Engineer: The surface this binder covers is a patch of strands, loops and helix on a phage tail assembly protein from Shinella, possibly a single domain of it. The binder is a helical minibinder of 87 residues.

Target: MQTLYAYQVSPGSDDTLFFALTVEECRAAAIAQRRELRIDTDSDEIGAMAMYECLLRVDLMSLLDILNFPEDGYRRLLVSKKMIGLVVD

Starting binder: MSEEEKKEYVENAIEFSEGDVEDQQKIEKASGKRKSKEEWIEYGESKLDALYEAIESLISSEEVREKLIELAEETIEEAVKRVLESQ

Co-folded model of the target and the binder:
Amino acid sequence: MQTLYAYQVSPGSDDTLFFALTVEECRAAAIAQRRELRIDTDSDEIGAMAMYECLLRVDLMSLLDILNFPEDGYRRLLVSKKMIGLVVD
Amino acid sequence: MSEEEKKEYVENAIEFSEGDVEDQQKIEKASGKRKSKEEWIEYGESKLDALYEAIESLISSEEVREKLIELAEETIEEAVKRVLESQ
Repeated sequence: MQTLYAYQVSPGSDDTLFFALTVEECRAAAIAQRRELRIDTDSDEIGAMAMYECLLRVDLMSLLDILNFPEDGYRRLLVSKKMIGLVVD
Repeated sequence: MSEEEKKEYVENAIEFSEGDVEDQQKIEKASGKRKSKEEWIEYGESKLDALYEAIESLISSEEVREKLIELAEETIEEAVKRVLESQ
């Protein structure tokens, strides 16, 4: 079992998660992506991003699952997902 | 995956989808956004559609499919209902 942290760019619309090793790195990555989104959309109205603490099954069988079923991605590894905060700035 | 592992995967997906509904309410309260009643129902239906696809794709027994569909519908519809009743 391994703990990773993830942020979700568009909660409620898109289930994609982006993972990092620490809360601090996860928050920094989310903030950086918010900056890029403001530039790319020429807009200050970026919705809140959610951050999660994720418990993942990390073993050889789980790796095989991702390699064989890549479209399911992290869902094959996920044991628990707990929201820990928002990124609004 | 074995048939039992496929069933467990779907059951976990149902639980994560329920958590997503509950989390979405927290996100909206904190950010000042708010779905209408119709939008909440649509959001729940979107979660159910993904679960139907997983069930149809992974579960070969029709009896197990029917039980998982019932569980998914009950779980997600109750989660949406709790959100609507709490607002």

Analyst: The structures and their effects on binding are all computed estimates, untested by experiment. Each design is compared with the baseline, meaning the best design so far.

Engineer: Binder Y9 rests against target R76. Briefly: Y to I at position 9, and binding?

Analyst: Impairs it, by prediction. I9 has no lasting contact with the target, perhaps because it lacks the ring's reach toward the arginine. The baseline stays.

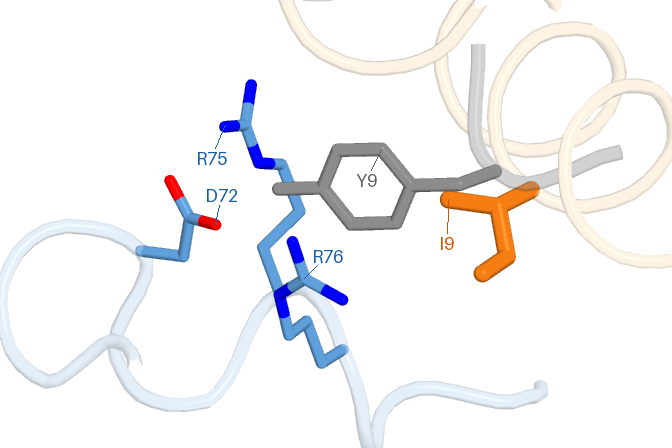
Y to I at position 9 near target D72, R75 and R76, with the old side chain gray, the new one orange and target residues blue. Here and below, any dashes link polar atoms that lie close in one sampled model; the discussion ignores those that don't recur across predictions.

Engineer: I'm tempted to drop the design with D to E at position 20, K to E at 26 and I to Y at 27. D20 forms a salt bridge with target K81, close to the like-charged target D15. K26 touches target M83, and I27 touches target P11, A50, M83 and L86. Would I miss a better binder?

Analyst: No, drop it; predicted binding declines. Y27 adds a hydrogen bond to the backbone of target A48, and E26 still meets M83. But E20 cedes the salt bridge to binder D23, and binder F16 loses target V79 and S80. That rearrangement may cost more than it gains.

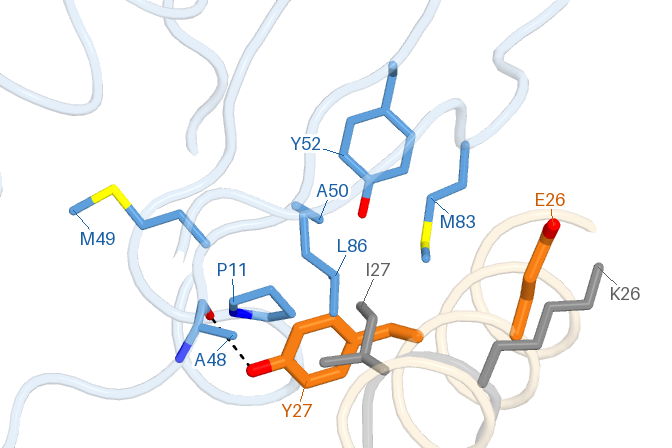
I to Y at position 27 and K to E at 26, with target P11, A48, A50, M83 and L86.

Engineer: Binder F16 lies on target L78, V79 and S80, and D20 pairs with target K81. Would F to N at position 16, with D to E at 20, raise or lower binding?

Analyst: Lower it, the prediction says. E20 keeps the salt bridge this time, but N16 only grazes target L78 through K81. A small polar amide probably covers that stretch poorly.

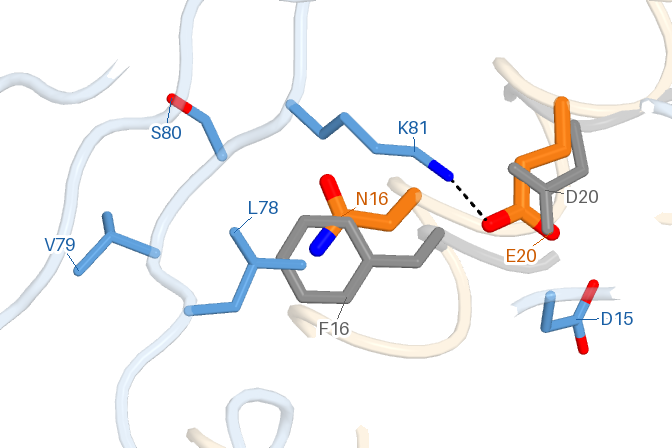
F to N at position 16 and D to E at 20, with target D15 and L78 through K81.

Engineer: Besides D20's salt bridge, binder D23 leans on target M83. Is D to Y at position 20, with D to L at 23, worth pursuing?

Analyst: No, it is predicted to bind far worse. The binder can't be placed reliably, so its new contacts are unknown. Removing both acids near target K81 is a plausible cause.

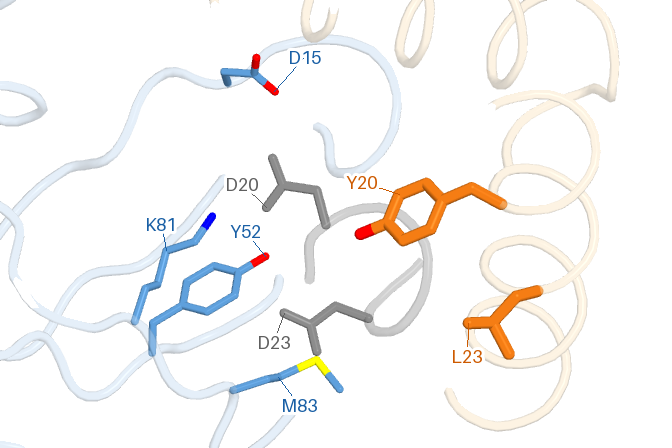
D to Y at position 20 and D to L at 23, overlaid on the baseline pose with target D15, Y52, K81 and M83.

Engineer: Binder K26 touches target M83. Does K to I at position 26 disrupt association?

Analyst: No, modelled association is about the same, and the baseline stays. I26 also touches M83, which seems to accept either a lysine's carbon chain or a branched hydrocarbon.

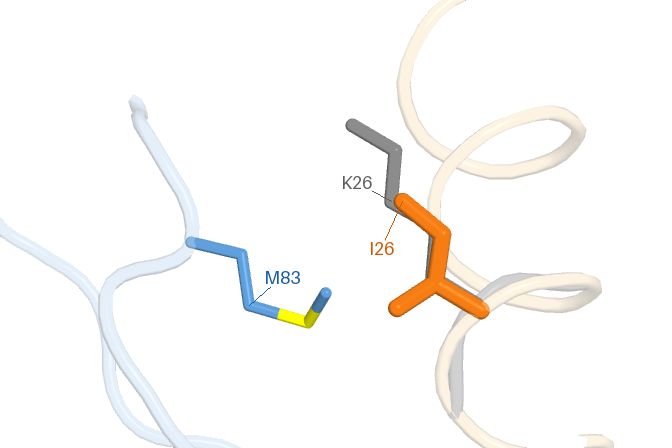
K to I at position 26 beside target M83.

Engineer: Binder A13 has no regular target contact. Briefly: A to M at position 13, and binding?

Analyst: Essentially no predicted effect, so it isn't kept. The longer side chain finds no steady partner here either.

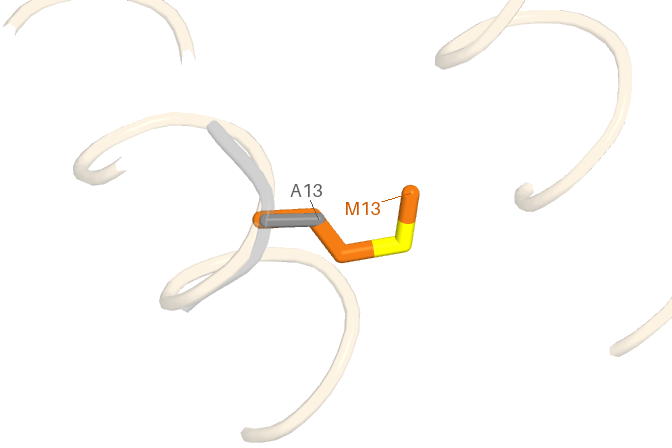
A to M at position 13, with no target residue close enough to draw.

Engineer: I might skip F to I at position 16 with K to I at 26. F16 covers target L78 through S80, and K26 meets target M83. Would that mean missing a better binder?

Analyst: Yes, keep it; it is predicted to bind better and becomes the baseline. I16 sits against target L78 and K81, and I26 stays on M83. Binder S31 gains a hydrogen bond to target A48's backbone, while Q24 and I27 lose packing against target G12 and L86, respectively. Since I26 alone is neutral, I16 probably makes the difference, perhaps by reseating the helix.

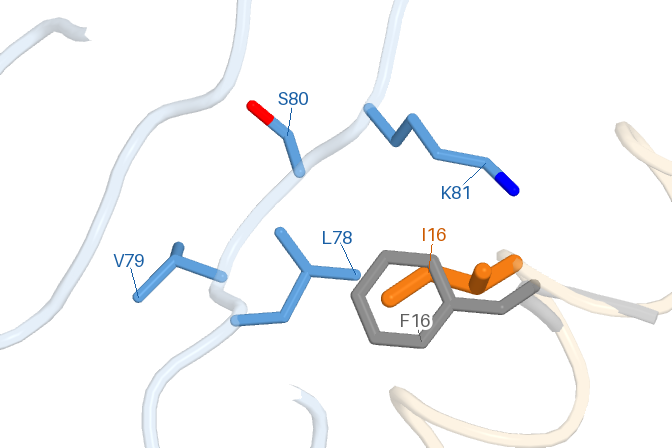
F to I at position 16, with target L78 through K81.

Engineer: Binder V64, in the third helix, makes no consistent target contact. Would V to M at position 64 be expected to raise or lower binding?

Analyst: Neither; expected binding is about level. M64 doesn't engage the target either, and V64 stays.

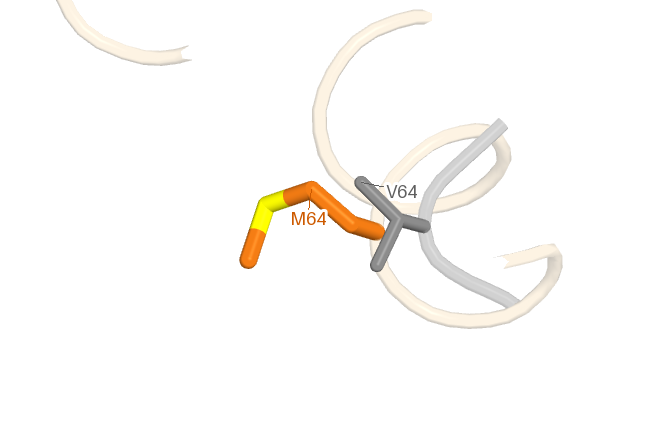
V to M at position 64, with no target residue within drawing range.

Engineer: Is K to R at position 6, with Y to I at 9 and R to V at 34, worth pursuing? Of the old residues, only Y9 has a steady contact, with target R76.

Analyst: Yes, it is predicted to bind better, and all three carry forward. R6 and V34 have no steady target partners, I9 brushes target R57 and R76, and binder S57 gains a hydrogen bond to R76. That bond may help, but no single change earns the credit, and I9 alone fares worse in the starting binder.

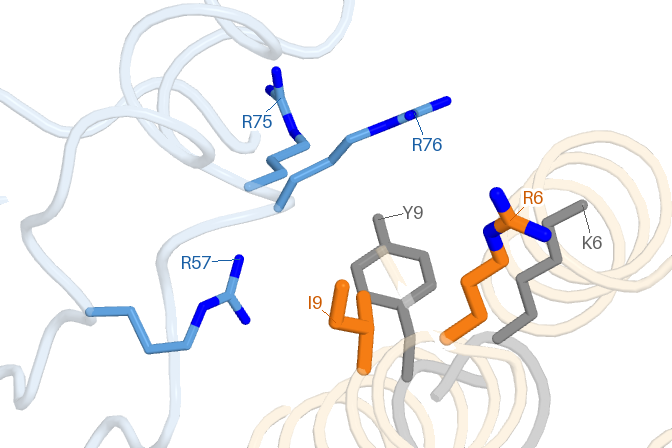
Y to I at position 9 and K to R at 6, with target R57, R75 and R76.

Engineer: Binder S31 hydrogen-bonds to the backbone of target A48. Does S to D at position 31 disrupt association?

Analyst: No, modelled association is promoted, and D31 joins the baseline. It keeps a bond to that backbone and also nestles against target G47 and A48. A somewhat larger polar group seems to fit this loop more closely.

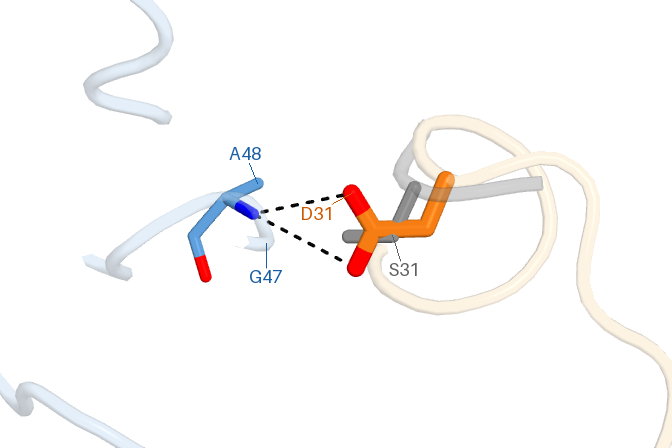
S to D at position 31, with target G47 and A48.

Engineer: Binder D31 now holds that loop, and D23 touches target M83. Briefly: D to N at position 23 plus D to A at 31, and binding?

Analyst: Impairs it severely, by prediction, leaving no trustworthy placement. Alanine's side chain cannot hydrogen-bond to the loop, and asparagine removes a charge; either could matter.

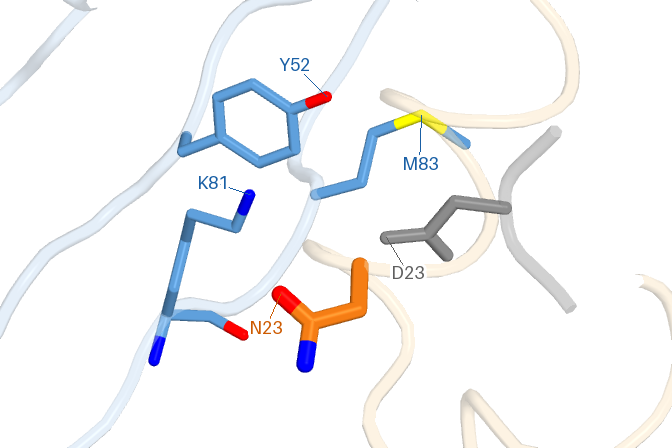
D to N at position 23, overlaid on the baseline pose with target Y52, K81 and M83.

Engineer: I'm tempted to drop D to M at position 31, which replaces only the aspartate on target G47 and A48. Would I miss a better binder?

Analyst: No, drop it; predicted binding falls sharply, and the binding geometry is uncertain. The loop probably favors a short hydrogen-bonding group over a long nonpolar one.

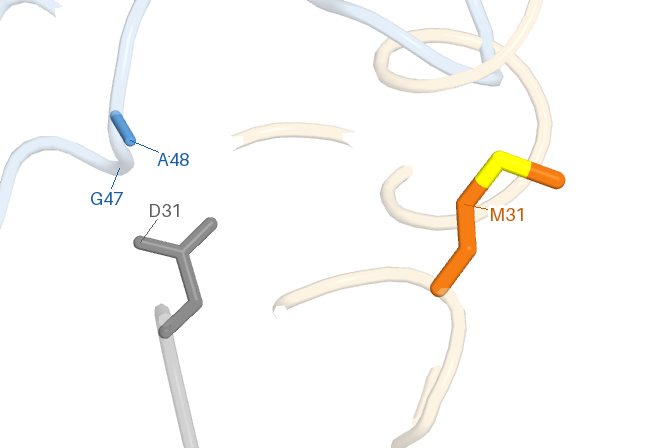
D to M at position 31, overlaid on the baseline pose with target G47 and A48.

Engineer: Neither binder A13 nor A54 keeps a target contact. Would A to M at position 13, with A to P at 54, raise or lower binding?

Analyst: Raise it, by prediction, and both enter the baseline. M13 now lies against target R75 and R76, while P54 skims R75. The backbone of binder A50 hydrogen-bonds to R75, and binder L58 meets R76. Against that, binder E8 loses a salt bridge to target R57, and binder E53 nears the like-charged target D72. Proline can bend a helix and may bring these surfaces together, but its role isn't isolated, and the baseline differs from the one where M13 is neutral.

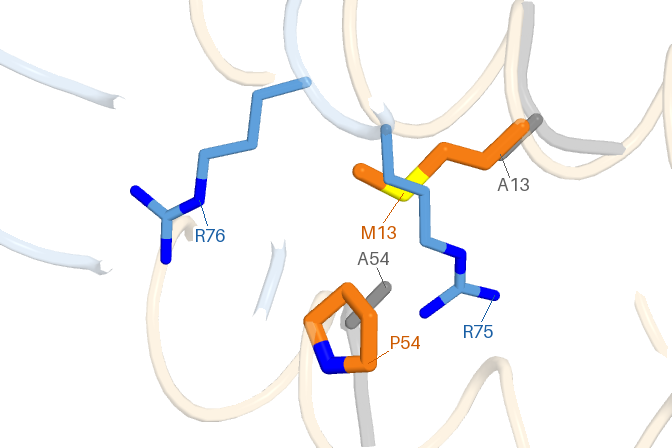
A to M at position 13 and A to P at 54, with target R75 and R76.

Engineer: Binder I9 now rests on target R76, and I16 on target L78, S80 and K81. Is I to R at position 9, with I to L at 16, worth pursuing?

Analyst: No, it is predicted to bind worse. R9 gains a salt bridge with target D65 and a hydrogen bond to R76's backbone, but presses against the positive target R57. L16 trades K81 for target V79, and binder M13 loses target R75. Repulsion and shifted packing may outweigh the new polar bonds.

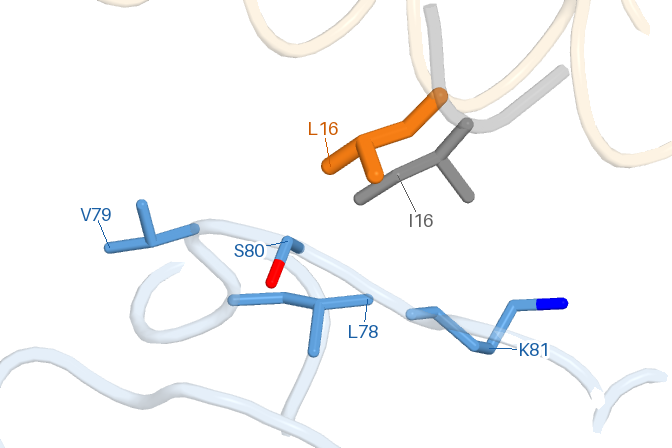
I to L at position 16, with target L78 through K81.

Engineer: Binder I16 and D20 both engage target K81, through packing and charge respectively. Does I to V at position 16, with D to N at 20, disrupt association?

Analyst: Yes, modelled association is badly disrupted, with no dependable arrangement to inspect. A shorter side chain and a lost charge could both loosen the hold on K81.

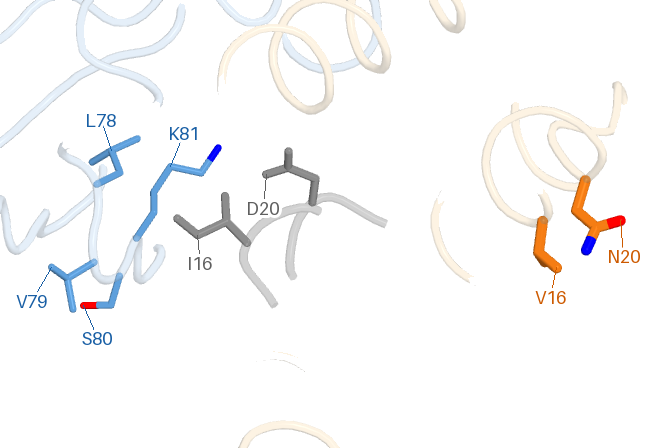
I to V at position 16 and D to N at 20, overlaid on the baseline pose with target L78 through K81.

Engineer: Binder M1 lightly brushes target M61 and D65, and E53 sits near target D72. Briefly: M to F at position 1 plus E to R at 53, and binding?

Analyst: Impairs it greatly, by prediction, and there are no reliable contacts to explain why. Arginine might suit D72 yet be repelled by target R75 and R76, though the new ring could also be responsible.

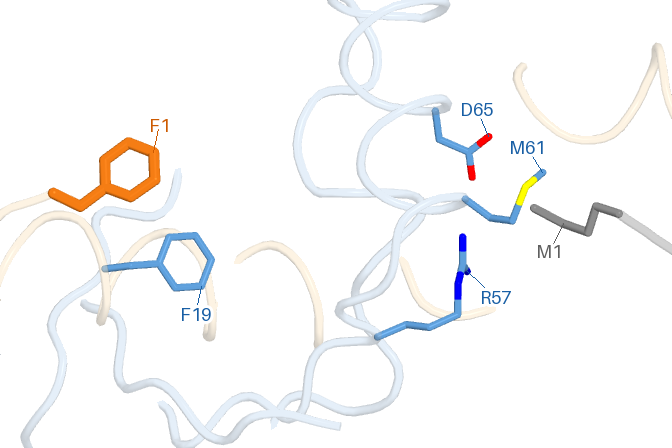
M to F at position 1, overlaid on the baseline pose with target F19, R57, M61 and D65.

Engineer: I'm inclined to drop D to N at position 20 with D to G at 23. Those aspartates meet target K81 and M83, respectively. Would I lose a better binder?

Analyst: No, predicted binding declines steeply, and the binder's position is unresolved. Asparagine cannot form the salt bridge, while glycine removes a side chain and may destabilize the helix.

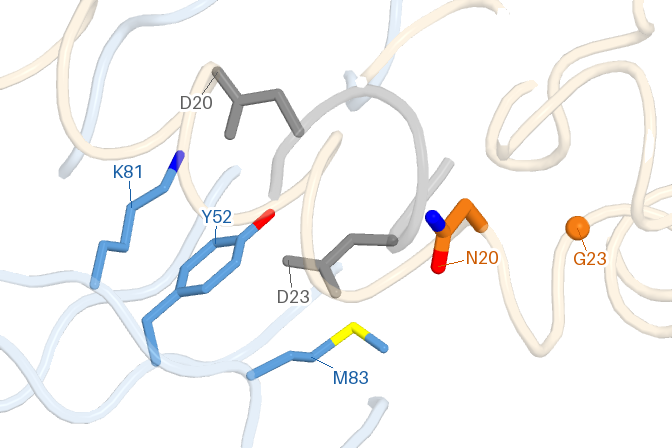
D to N at position 20 and D to G at 23, overlaid on the baseline pose with target Y52, K81 and M83.

Engineer: Take D to Y at position 20, D to Y at 31 and P to E at 54. D20 pairs with target K81, D31 holds target G47 and A48, and P54 grazes target R75. Would binding rise or fall?

Analyst: It is expected to fall a long way, and no credible complex emerges. Bulky rings probably fit poorly where short acids sit, although the three effects can't be separated.

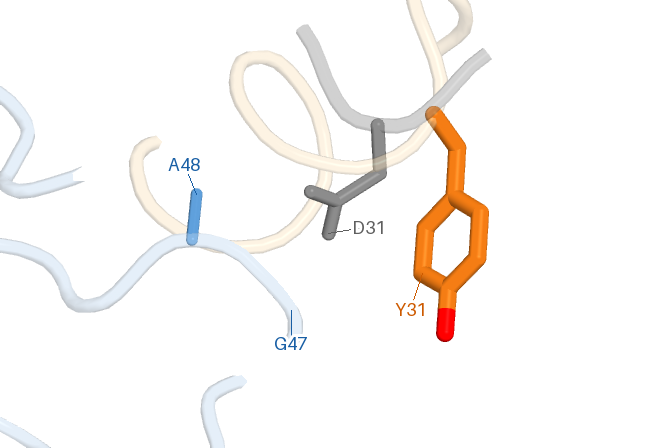
D to Y at position 31, overlaid on the baseline pose with target G47 and A48.

Engineer: Binder A50 bonds through its backbone to target R75, and D20 bridges to target K81. Is D to Q at position 20, with A to Q at 50, worth pursuing?

Analyst: No, it is predicted to bind far worse, with its placement in doubt. Neutral Q20 gives up the charge pair, and Q50 might crowd the approach to R75.

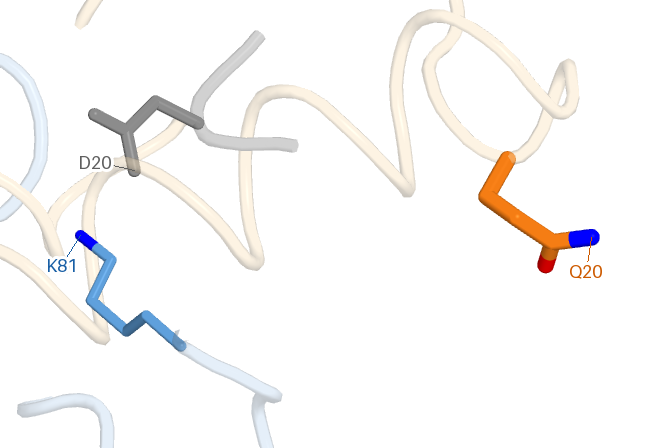
D to Q at position 20, overlaid on the baseline pose with target K81.

Engineer: Which design is best overall?

Analyst: The one carrying R6, I9, M13, I16, I26, D31, V34 and P54. It is predicted to bind far better than the start, with a confidently modelled interface.

Final binder: MSEEERKEIVENMIEISEGDVEDQQIIEKADGKVKSKEEWIEYGESKLDALYEPIESLISSEEVREKLIELAEETIEEAVKRVLESQ

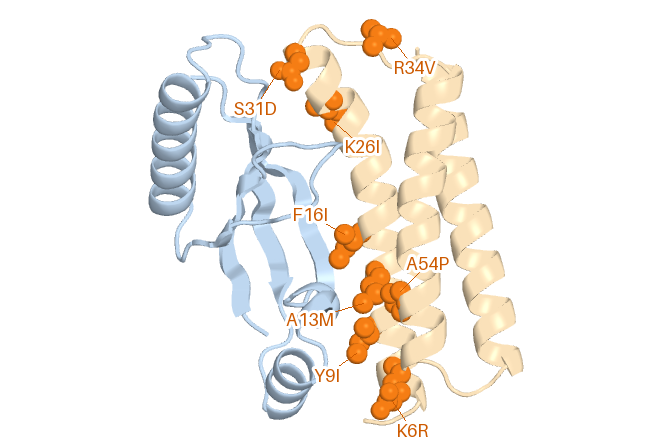
The whole final complex, with the target pale blue, the binder pale orange and side chains that differ from the start as orange spheres.

Engineer: So what does this target want from a binder?

Analyst: The predictions favor a first helix that lays nonpolar side chains along the target: I9 and M13 at target R76, a branched I16 against target L78 and K81, and I27 among target P11, A50 and M83. Position 26 accepts lysine or isoleucine. Positions 9 and 13 need judging in context, since neither change helps alone in the starting binder.

They also favor short acids: D31 at the target's G47 and A48 loop, D23 on target M83, and D20 paired with target K81. The case for D31 is cleanest, because single changes isolate it. Every design replacing D20 or D23 fares worse, but each carries another change too. The binder's second helix adds K47 opposite target D15, a backbone bond from position 50 to target R75, and S57 and L58 at target R76.

The predictions argue against neutralizing those acids, especially with a long nonpolar residue at 31. More tentatively, they disfavor a small polar residue at 16 and added positive charge beside the target's arginines.